User: How can a small protein grip a surface that mixes exposed strands, aromatic rings and acidic loops? My target is an ImmA/IrrE family metallo-endopeptidase.

Target: MTVARARLPDVEIPKDIRLRYDQFLDHFKGFEDLPAVRAIFGSKTKTALQSLRVEFFSSKWGYMGVSDEDGHLVVSTHYLRTGKRRDIYLDVVHELVHVRQFREGKELFPEGFEYPSAPTEIEAYRTCVAEGRRLGMDDAELFEYLKVEWMDEKDVRKLARNVGVRPPPRRPHRSARKRASS

Starting minibinder: MSEFKVVFAFGKGGRQLPKSAREKLNALVDEGQVVEVIEELSENRLLVALEIDGKIYEALVTRKQ

Predicted structure:
């Protein structure tokens, strides 16, 4: 028996945005009703999202983030236009964990940790990885989701293990020693 | 650009950067070593490109009070 892949939840994720700064729920409708999001904010989910602002910018290099100065969401309009809908959804779930962490007074990027080991990142990725698994993603798909250009393969593999995603076997490629890896 | 500070930063194709990386980017902004002003969001807020070791980063910078 195979597990069928779940459809994305009934949410809105904008595709074409020209605004610069606005309310999150005006553009990302339905997130306040999701079990995954209610797991993040508990009984305060609706109030937490009603107070959330989003800033849009037109960089083709960025994705999403949470400002650690005031906890608002920052989103690339290019990413919204061109990115995979599933990846964008997981990124929203990931960043909402950072919004909760910020509002709890946590340092989003605590000193003394490499990125793949930062407790705040591990919590956020574990949450969105769990959601990705609910959507039917396997370890290979989740590993591809975790890749970013500024982490080398060693760091991506470390992150994957820390968040419960089994990395694929390393390729047996000795000459790949390797212009970009270490 | 000594009158600006980094308030948010990320790497190419990536998510928000660690605080230590953003602190290095602040040093570049203070020294005026900006590759490009990508977007002027307001007179007090810019999106800029910065480079460390051949890798491009983007930063939202705001005017210091």
């Amino acid at each position: 028996m195979t597990v069928a892949r779940a459809r994305l939840p009934d949410v809105e994720i904008p595709k074409d945005i020209r605004l610069r700064y606005d309310q999150f729920l005006d553009h990302f409708k339905g997130f306040e009703d999701l079990p995954a999001v209610r797991a993040i904010f508990g009984s305060k989910t609706k109030t937490a999202l009603q107070s959330l602002r989003v800033e849009f910018f037109s960089s083709k290099w960025g994705y999403m983030g949470v400002s650690d100065e005031d906890g608002h969401l920052v989103v690339s309009t290019h990413y919204l236009r061109t990115g995979k809908r599933r990846d964008i959804y997981l990124d929203v779930v990931h960043e909402l964990v950072h919004v909760r962490q910020f509002r709890e007074g946590k340092e989003l990027f605590p000193e003394g940790f490499e990125y793949p080991s930062a407790p705040t990142e591990i919590e956020a990725y574990r949450t969105c990885v769990a959601e990705g698994r609910r959507l039917g993603m396997d370890d290979a798909e989740l590993f591809e989701y975790l890749k970013v250009e500024w982490m080398d393969e060693k760091d991506v593999r470390k992150l994957a293990r820390n968040v419960g995603v089994r990395p694929p076997p390393r390729r047996p490629h000795r000459s790949a020693r390797k212009r970009a890896s270490s | 650009m000594s009158e600006f500070k980094v308030v948010f930063a990320f790497g190419k194709g990536g998510r928000q950067l660690p605080k230590s990386a953003r602190e290095k980017l602040n040093a570049l902004v203070d020294e005026g070593q900006v590759v490009e002003v990508i977007e002027e969001l307001s007179e007090n807020r810019l999106l800029v490109a910065l480079e460390i070791d051949g890798k491009i980063y983007e930063a939202l910078v705001t005017r210091k009070q």

Advisor: It must cover greasy surfaces while finding partners for the polar groups it buries. All structures and binding effects here are computed, so experiments might disagree.

User: What do the binder strand swaps p.Lys5Arg and p.Glu58Lys do?

Advisor: The starting design has no reliable placement on the target, and this mutant is predicted to weaken binding. It is also unplaced, so contacts explain nothing.

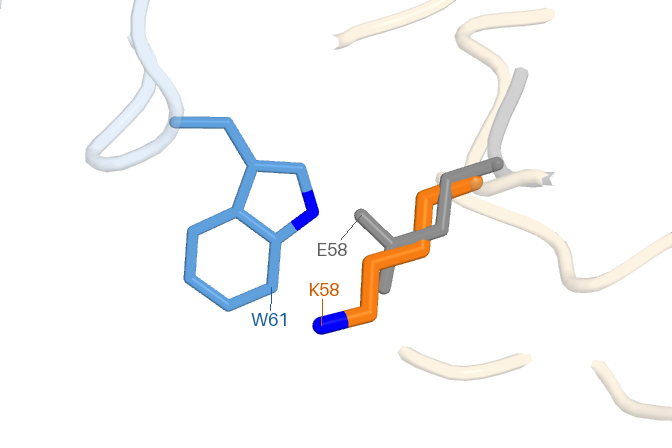
Swap p.Glu58Lys near target Trp61, with the old binder overlaid on the new pose (old side chain gray, new orange, target blue). Throughout, dashed lines are the polar contacts of just the one model drawn; the discussion ignores those that don't recur across predictions.

User: And p.Glu39Gln, in strand 2?

Advisor: Predicted binding is about the same, and the pose stays uncertain.

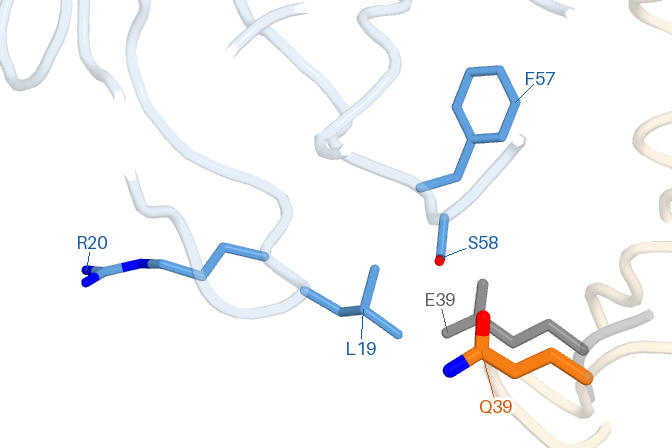
Swap p.Glu39Gln near target Phe57 and Ser58.

User: What about p.Phe10Thr in strand 1, p.Glu23Tyr in the helix and p.Glu58Ser?

Advisor: Together they are predicted to weaken binding, with no dependable pose to interpret.

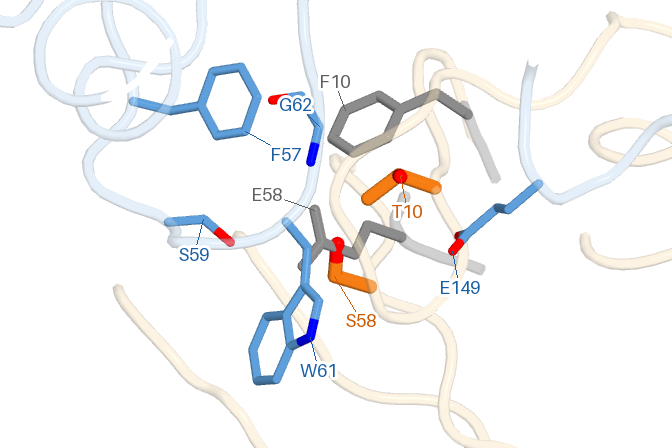
Swaps p.Phe10Thr and p.Glu58Ser near target Phe57, Ser59 and Trp61.

User: Or p.Phe10Gly and p.Glu23Lys, with p.Arg45Tyr in strand 3?

Advisor: Weaker binding is predicted, and the placement remains unresolved.

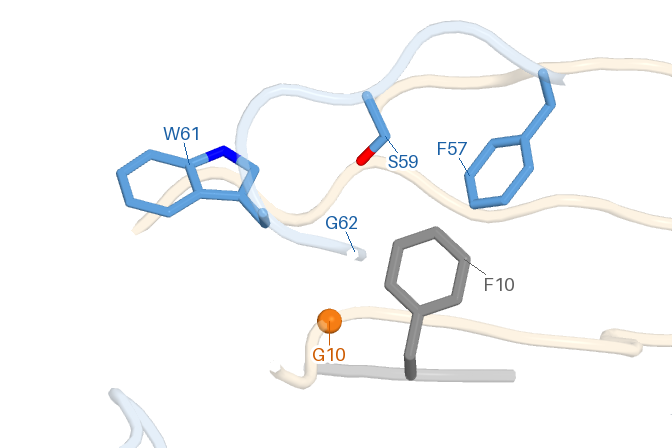
Swap p.Phe10Gly near target Phe57, Ser59 and Trp61.

User: Suppose strand 4 takes p.Ile56Leu and p.Glu58Gln.

Advisor: This pair is predicted to strengthen binding greatly, making it the best design so far and the base for further swaps. Both new residues rest against target Trp61, and Gln58 hydrogen-bonds to target Ser59. A neutral amide may suit the ring's edge, though neither swap is tested alone.

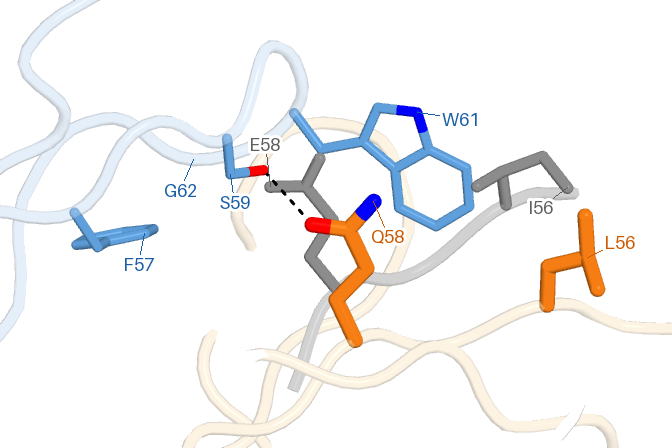
Swaps p.Ile56Leu and p.Glu58Gln near target Ser59 and Trp61.

User: What if I add p.Lys5Arg, p.Gly11Asn and p.Ile52Arg?

Advisor: Strand residues Lys5 and Ile52 have no lasting target contact, while loop residue Gly11 grazes target Trp61. The mutant is predicted to strengthen binding, and all three swaps carry forward. Arg5 forms a salt bridge with target Glu69, a plausible but unisolated cause, and binder Phe8 gains packing against target Ser67. Asn11 and Arg52 add no contacts.

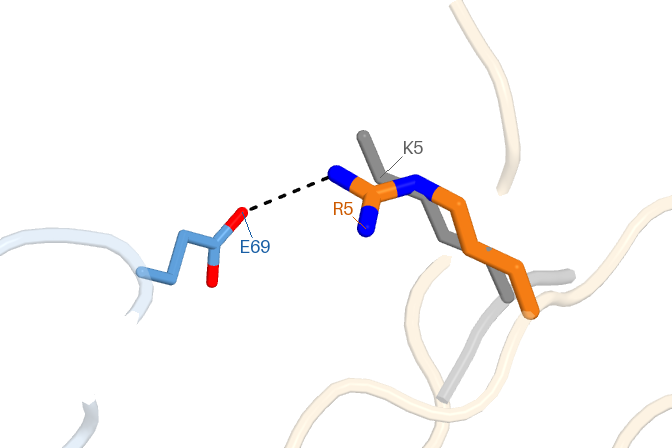
Swap p.Lys5Arg near target Glu69.

User: How about p.Phe8Trp, p.Lys12His and p.Leu47Phe?

Advisor: In the strands, Phe8 lies against target Ser67 and Val74, and Leu47 against target Phe57 and Ser59. Loop residue Lys12 meets target Trp61 and Glu149. Predicted binding weakens sharply. Trp8 touches target Phe57, Gly65 and Val74, His12 loses Glu149, and binder Leu41 leaves Phe57. The larger rings may crowd the sheet.

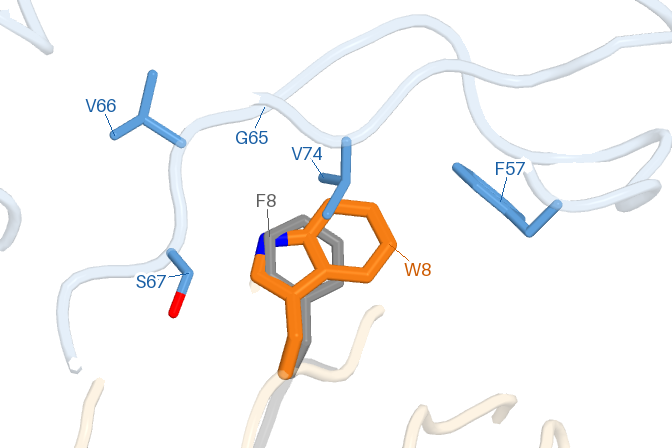
Swap p.Phe8Trp near target Phe57, Gly65 and Val74.

User: And p.Arg5Phe, p.Phe8Arg and p.Gly14Glu?

Advisor: Arg5 pairs with target Glu69, Phe8 covers target Val74, and loop residue Gly14 brushes target Tyr63 and Trp150. These swaps are predicted to weaken binding greatly, leaving no trustworthy pose. Losing a salt bridge and pushing charge onto a greasy patch could both contribute.

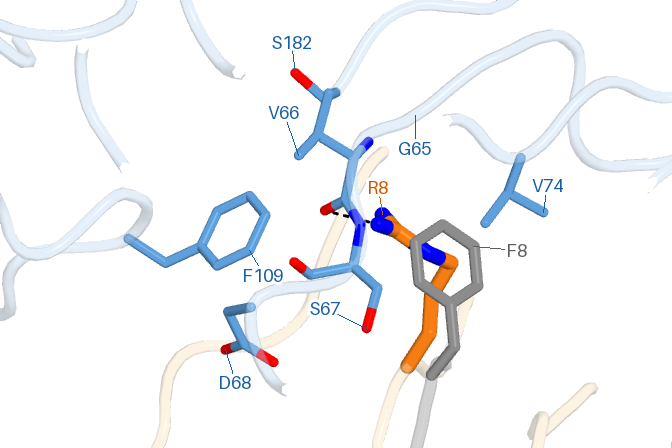
Swap p.Phe8Arg near target Ser67 and Val74.

User: What does p.Glu39Leu do alone?

Advisor: Glu39 hydrogen-bonds to the backbone and side chain of target Ser58. Replacing it is predicted to weaken binding severely, and the pose becomes uncertain. Leucine cannot make those bonds, which probably anchor this strand. The earlier glutamine swap says little, since that design had no settled pose to lose.

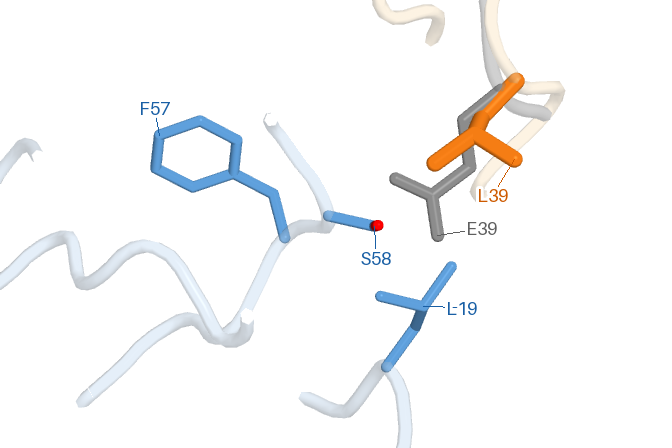
Swap p.Glu39Leu near target Phe57 and Ser58.

User: What about p.Arg15Asp with p.Tyr57Glu?

Advisor: Loop residue Arg15 lies against target Tyr115 and Trp150, while Tyr57 in strand 4 skims target Trp61. Much weaker binding is predicted. Asp15 keeps both partners and even hydrogen-bonds to them, and Glu57 still skims Trp61, so the contacts don't explain the loss.

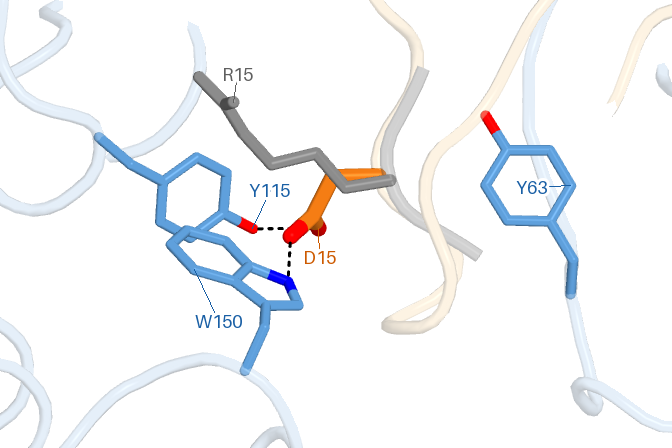
Swap p.Arg15Asp near target Tyr115 and Trp150.

User: And p.Asn11Arg, p.Arg52Tyr and p.Gln58Glu?

Advisor: Asn11 grazes target Trp61, Arg52 has no steady partner, and Gln58 engages target Ser59 and Trp61. The combination is predicted to weaken binding greatly. Glu58 keeps those contacts and adds a hydrogen bond to the target's Lys60 backbone, but binder Val7, Arg15 and Ser20 lose target Glu69, Trp150 and Glu111, respectively. Partly burying a carboxylate may cost more than the new bond repays.

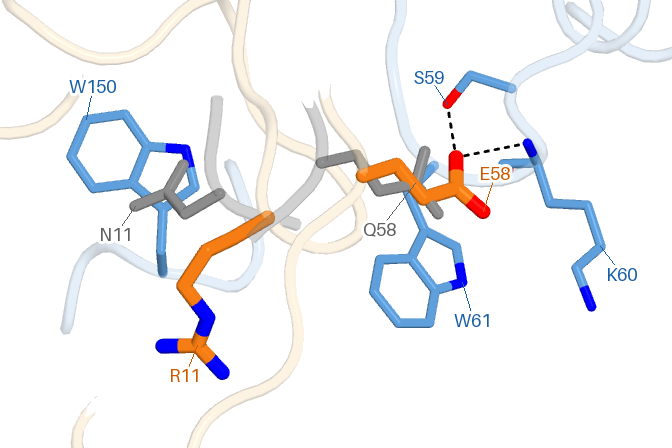
Swaps p.Gln58Glu and p.Asn11Arg near target Ser59, Trp61 and Trp150.

User: What about p.Asn11Arg by itself?

Advisor: Replacing this lightly engaged asparagine leaves predicted binding essentially unchanged, so Asn11 stays. Binder Arg15 trades target Trp150 for salt bridges with target Asp91 and Glu95, while binder Arg5 loses its bridge. The previous loss therefore probably involves position 58 or 52.

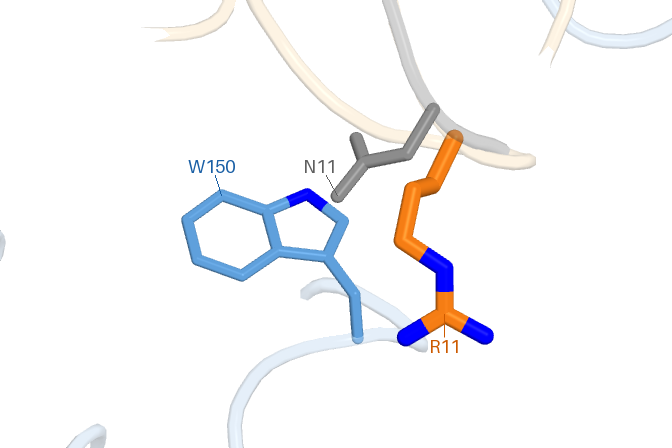
Swap p.Asn11Arg near target Trp150.

User: And p.Val7Thr, in strand 1?

Advisor: Val7 sits against target Glu69. The swap is predicted to strengthen binding and joins the best design so far. Thr7 keeps that contact, binder Arg22 gains a salt bridge to Glu69, and binder Pro18 settles on target Phe109. A similarly shaped but more polar residue probably suits the acidic neighbour.

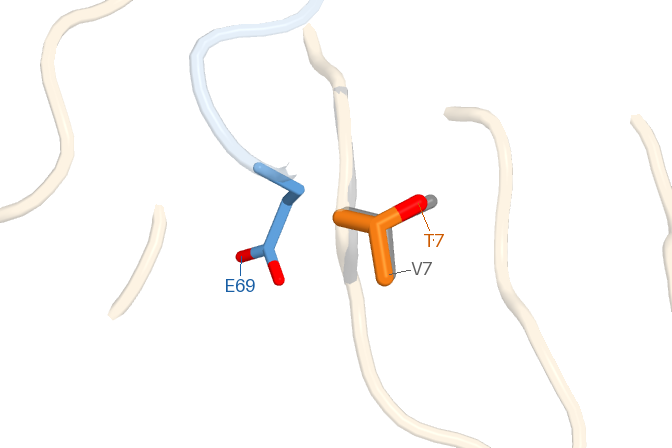
Swap p.Val7Thr near target Glu69.

User: How do p.Arg5Lys, p.Asn11Lys and p.Leu56Glu fare?

Advisor: Arg5 bridges to target Glu69, Asn11 brushes target Trp61 and Trp150, and Leu56 leans on Trp61. The prediction is weaker binding. Lys5 fails to keep the bridge, Glu56 puts charge against the ring, and binder Gly13 loses its backbone hydrogen bond to Trp150. Any of these could matter.

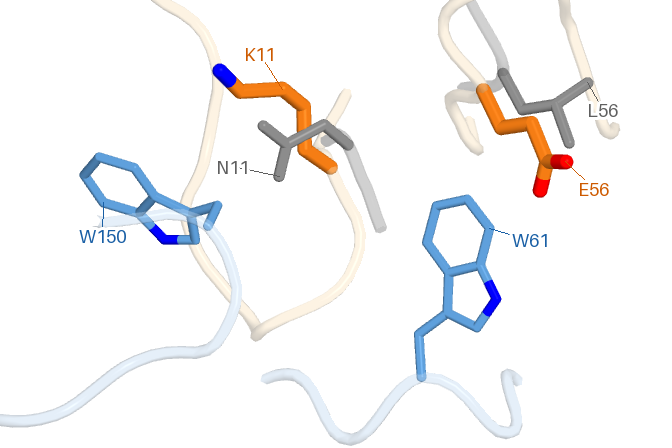
Swaps p.Asn11Lys and p.Leu56Glu near target Trp61 and Trp150.

User: Suppose I combine p.Thr7Val, p.Leu56Ile and p.Gln58Glu.

Advisor: Thr7 touches target Glu69, Leu56 and Gln58 meet target Trp61, and Gln58 bonds to target Ser59. Restoring these starting residues is predicted to weaken binding greatly. Glu58 gains local contacts, yet Val7 only grazes Glu69, and binder loop contacts with target Trp150 and Phe109 are lost. Charge at 58 is again a suspect, without proof.

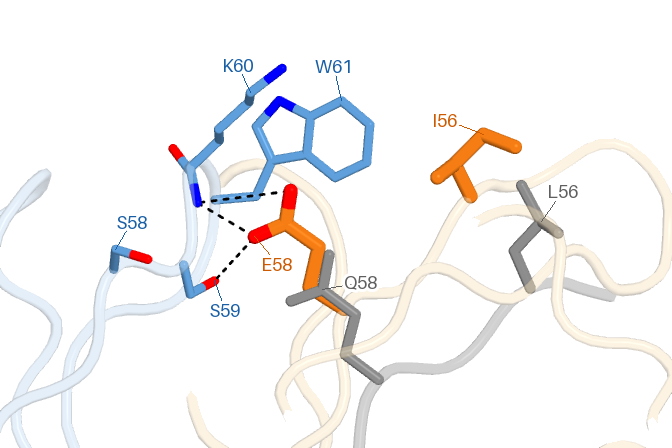
Swaps p.Gln58Glu and p.Leu56Ile near target Ser59, Lys60 and Trp61.

User: What of p.Asn11Glu, p.Lys19Phe and p.Gln58Phe?

Advisor: Helix residue Lys19 rests on target Asp68, while Asn11 and Gln58 border target Trp61. Predicted binding weakens steeply, and no reliable pose remains. Phenylalanine can neither complement an acid nor replace glutamine's hydrogen bond, which may account for it.

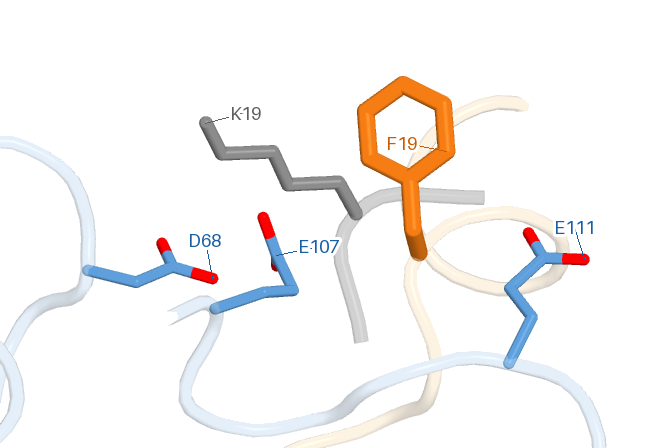
Swap p.Lys19Phe near target Asp68, with the mutant overlaid on the earlier design's pose.

User: And p.Phe8Leu with p.Arg22Asn?

Advisor: Phe8 now covers target Gly65 and Val74, and helix residue Arg22 pairs with target Asp68 and Glu69. This mutant is predicted to weaken binding. Leu8 meets target Tyr63, Ser67 and Val74, but Asn22 finds no stable partner. The missing salt bridges or the missing ring could be responsible.

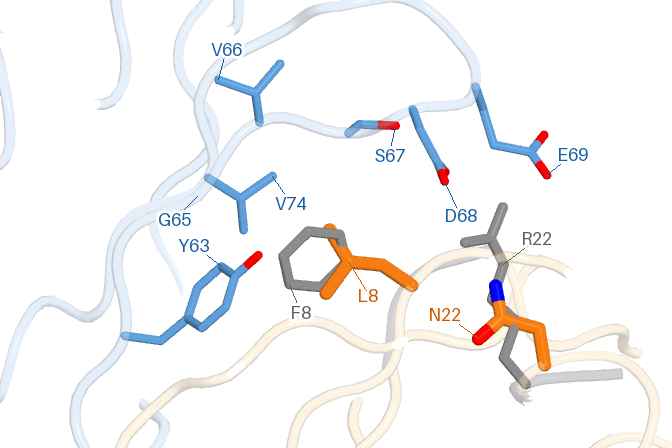
Swaps p.Phe8Leu and p.Arg22Asn near target Asp68, Glu69 and Val74.

User: What about p.Asn11Leu, p.Arg22Ser and p.Leu60Trp?

Advisor: Asn11 brushes target Trp61 and Trp150, Arg22 holds the same acids, and Leu60 in strand 4 contacts target Phe57. Binding is predicted to weaken. Trp60 also reaches target Val74, but Ser22 loses the acids and binder Leu41 leaves Phe57. Binder Phe10 shifts from target Ser59 and Trp61 to Met64 and Gly65, suggesting crowding alongside the lost charge pairing.

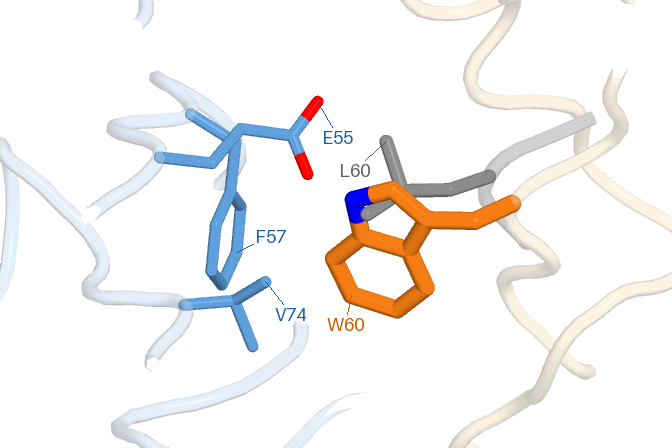
Swap p.Leu60Trp near target Phe57 and Val74.

User: Which design is best overall, and what does this target want?

Advisor: The best carries p.Lys5Arg, p.Val7Thr, p.Gly11Asn, p.Ile52Arg, p.Ile56Leu and p.Glu58Gln. It has a confidently modelled interface and far stronger predicted binding than the start.

Its sequence: MSEFRVTFAFNKGGRQLPKSAREKLNALVDEGQVVEVIEELSENRLLVALERDGKLYQALVTRKQ

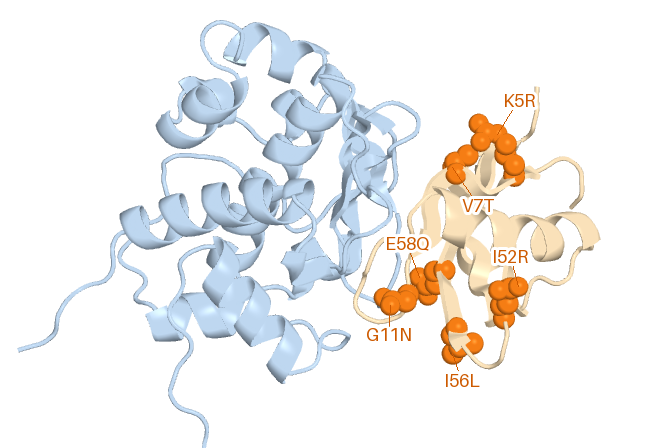
The final complex, with the target pale blue, the binder pale orange and changed side chains as orange spheres.

The predictions favor a hydrophobic binder sheet, with Phe8, Phe10, Leu41, Leu47, Leu56 and Leu60 covering target Phe57, Trp61 and Val74. Beside it, they favor hydrogen bonds from binder Glu39 and neutral Gln58 to target Ser58 and Ser59. Binder Arg5, Arg22 and the small, polar Thr7 suit the target's acidic Asp68–Glu69 loop, while binder Gly13, Arg15 and Pro18 engage target Trp150 and Phe109.

They disfavor leucine at binder position 39. On the evidence of combined swaps, they also disfavor acids at 15, 56 or 58, bulkier rings at 8, 47 or 60, and giving up the arginines at 5 and 22.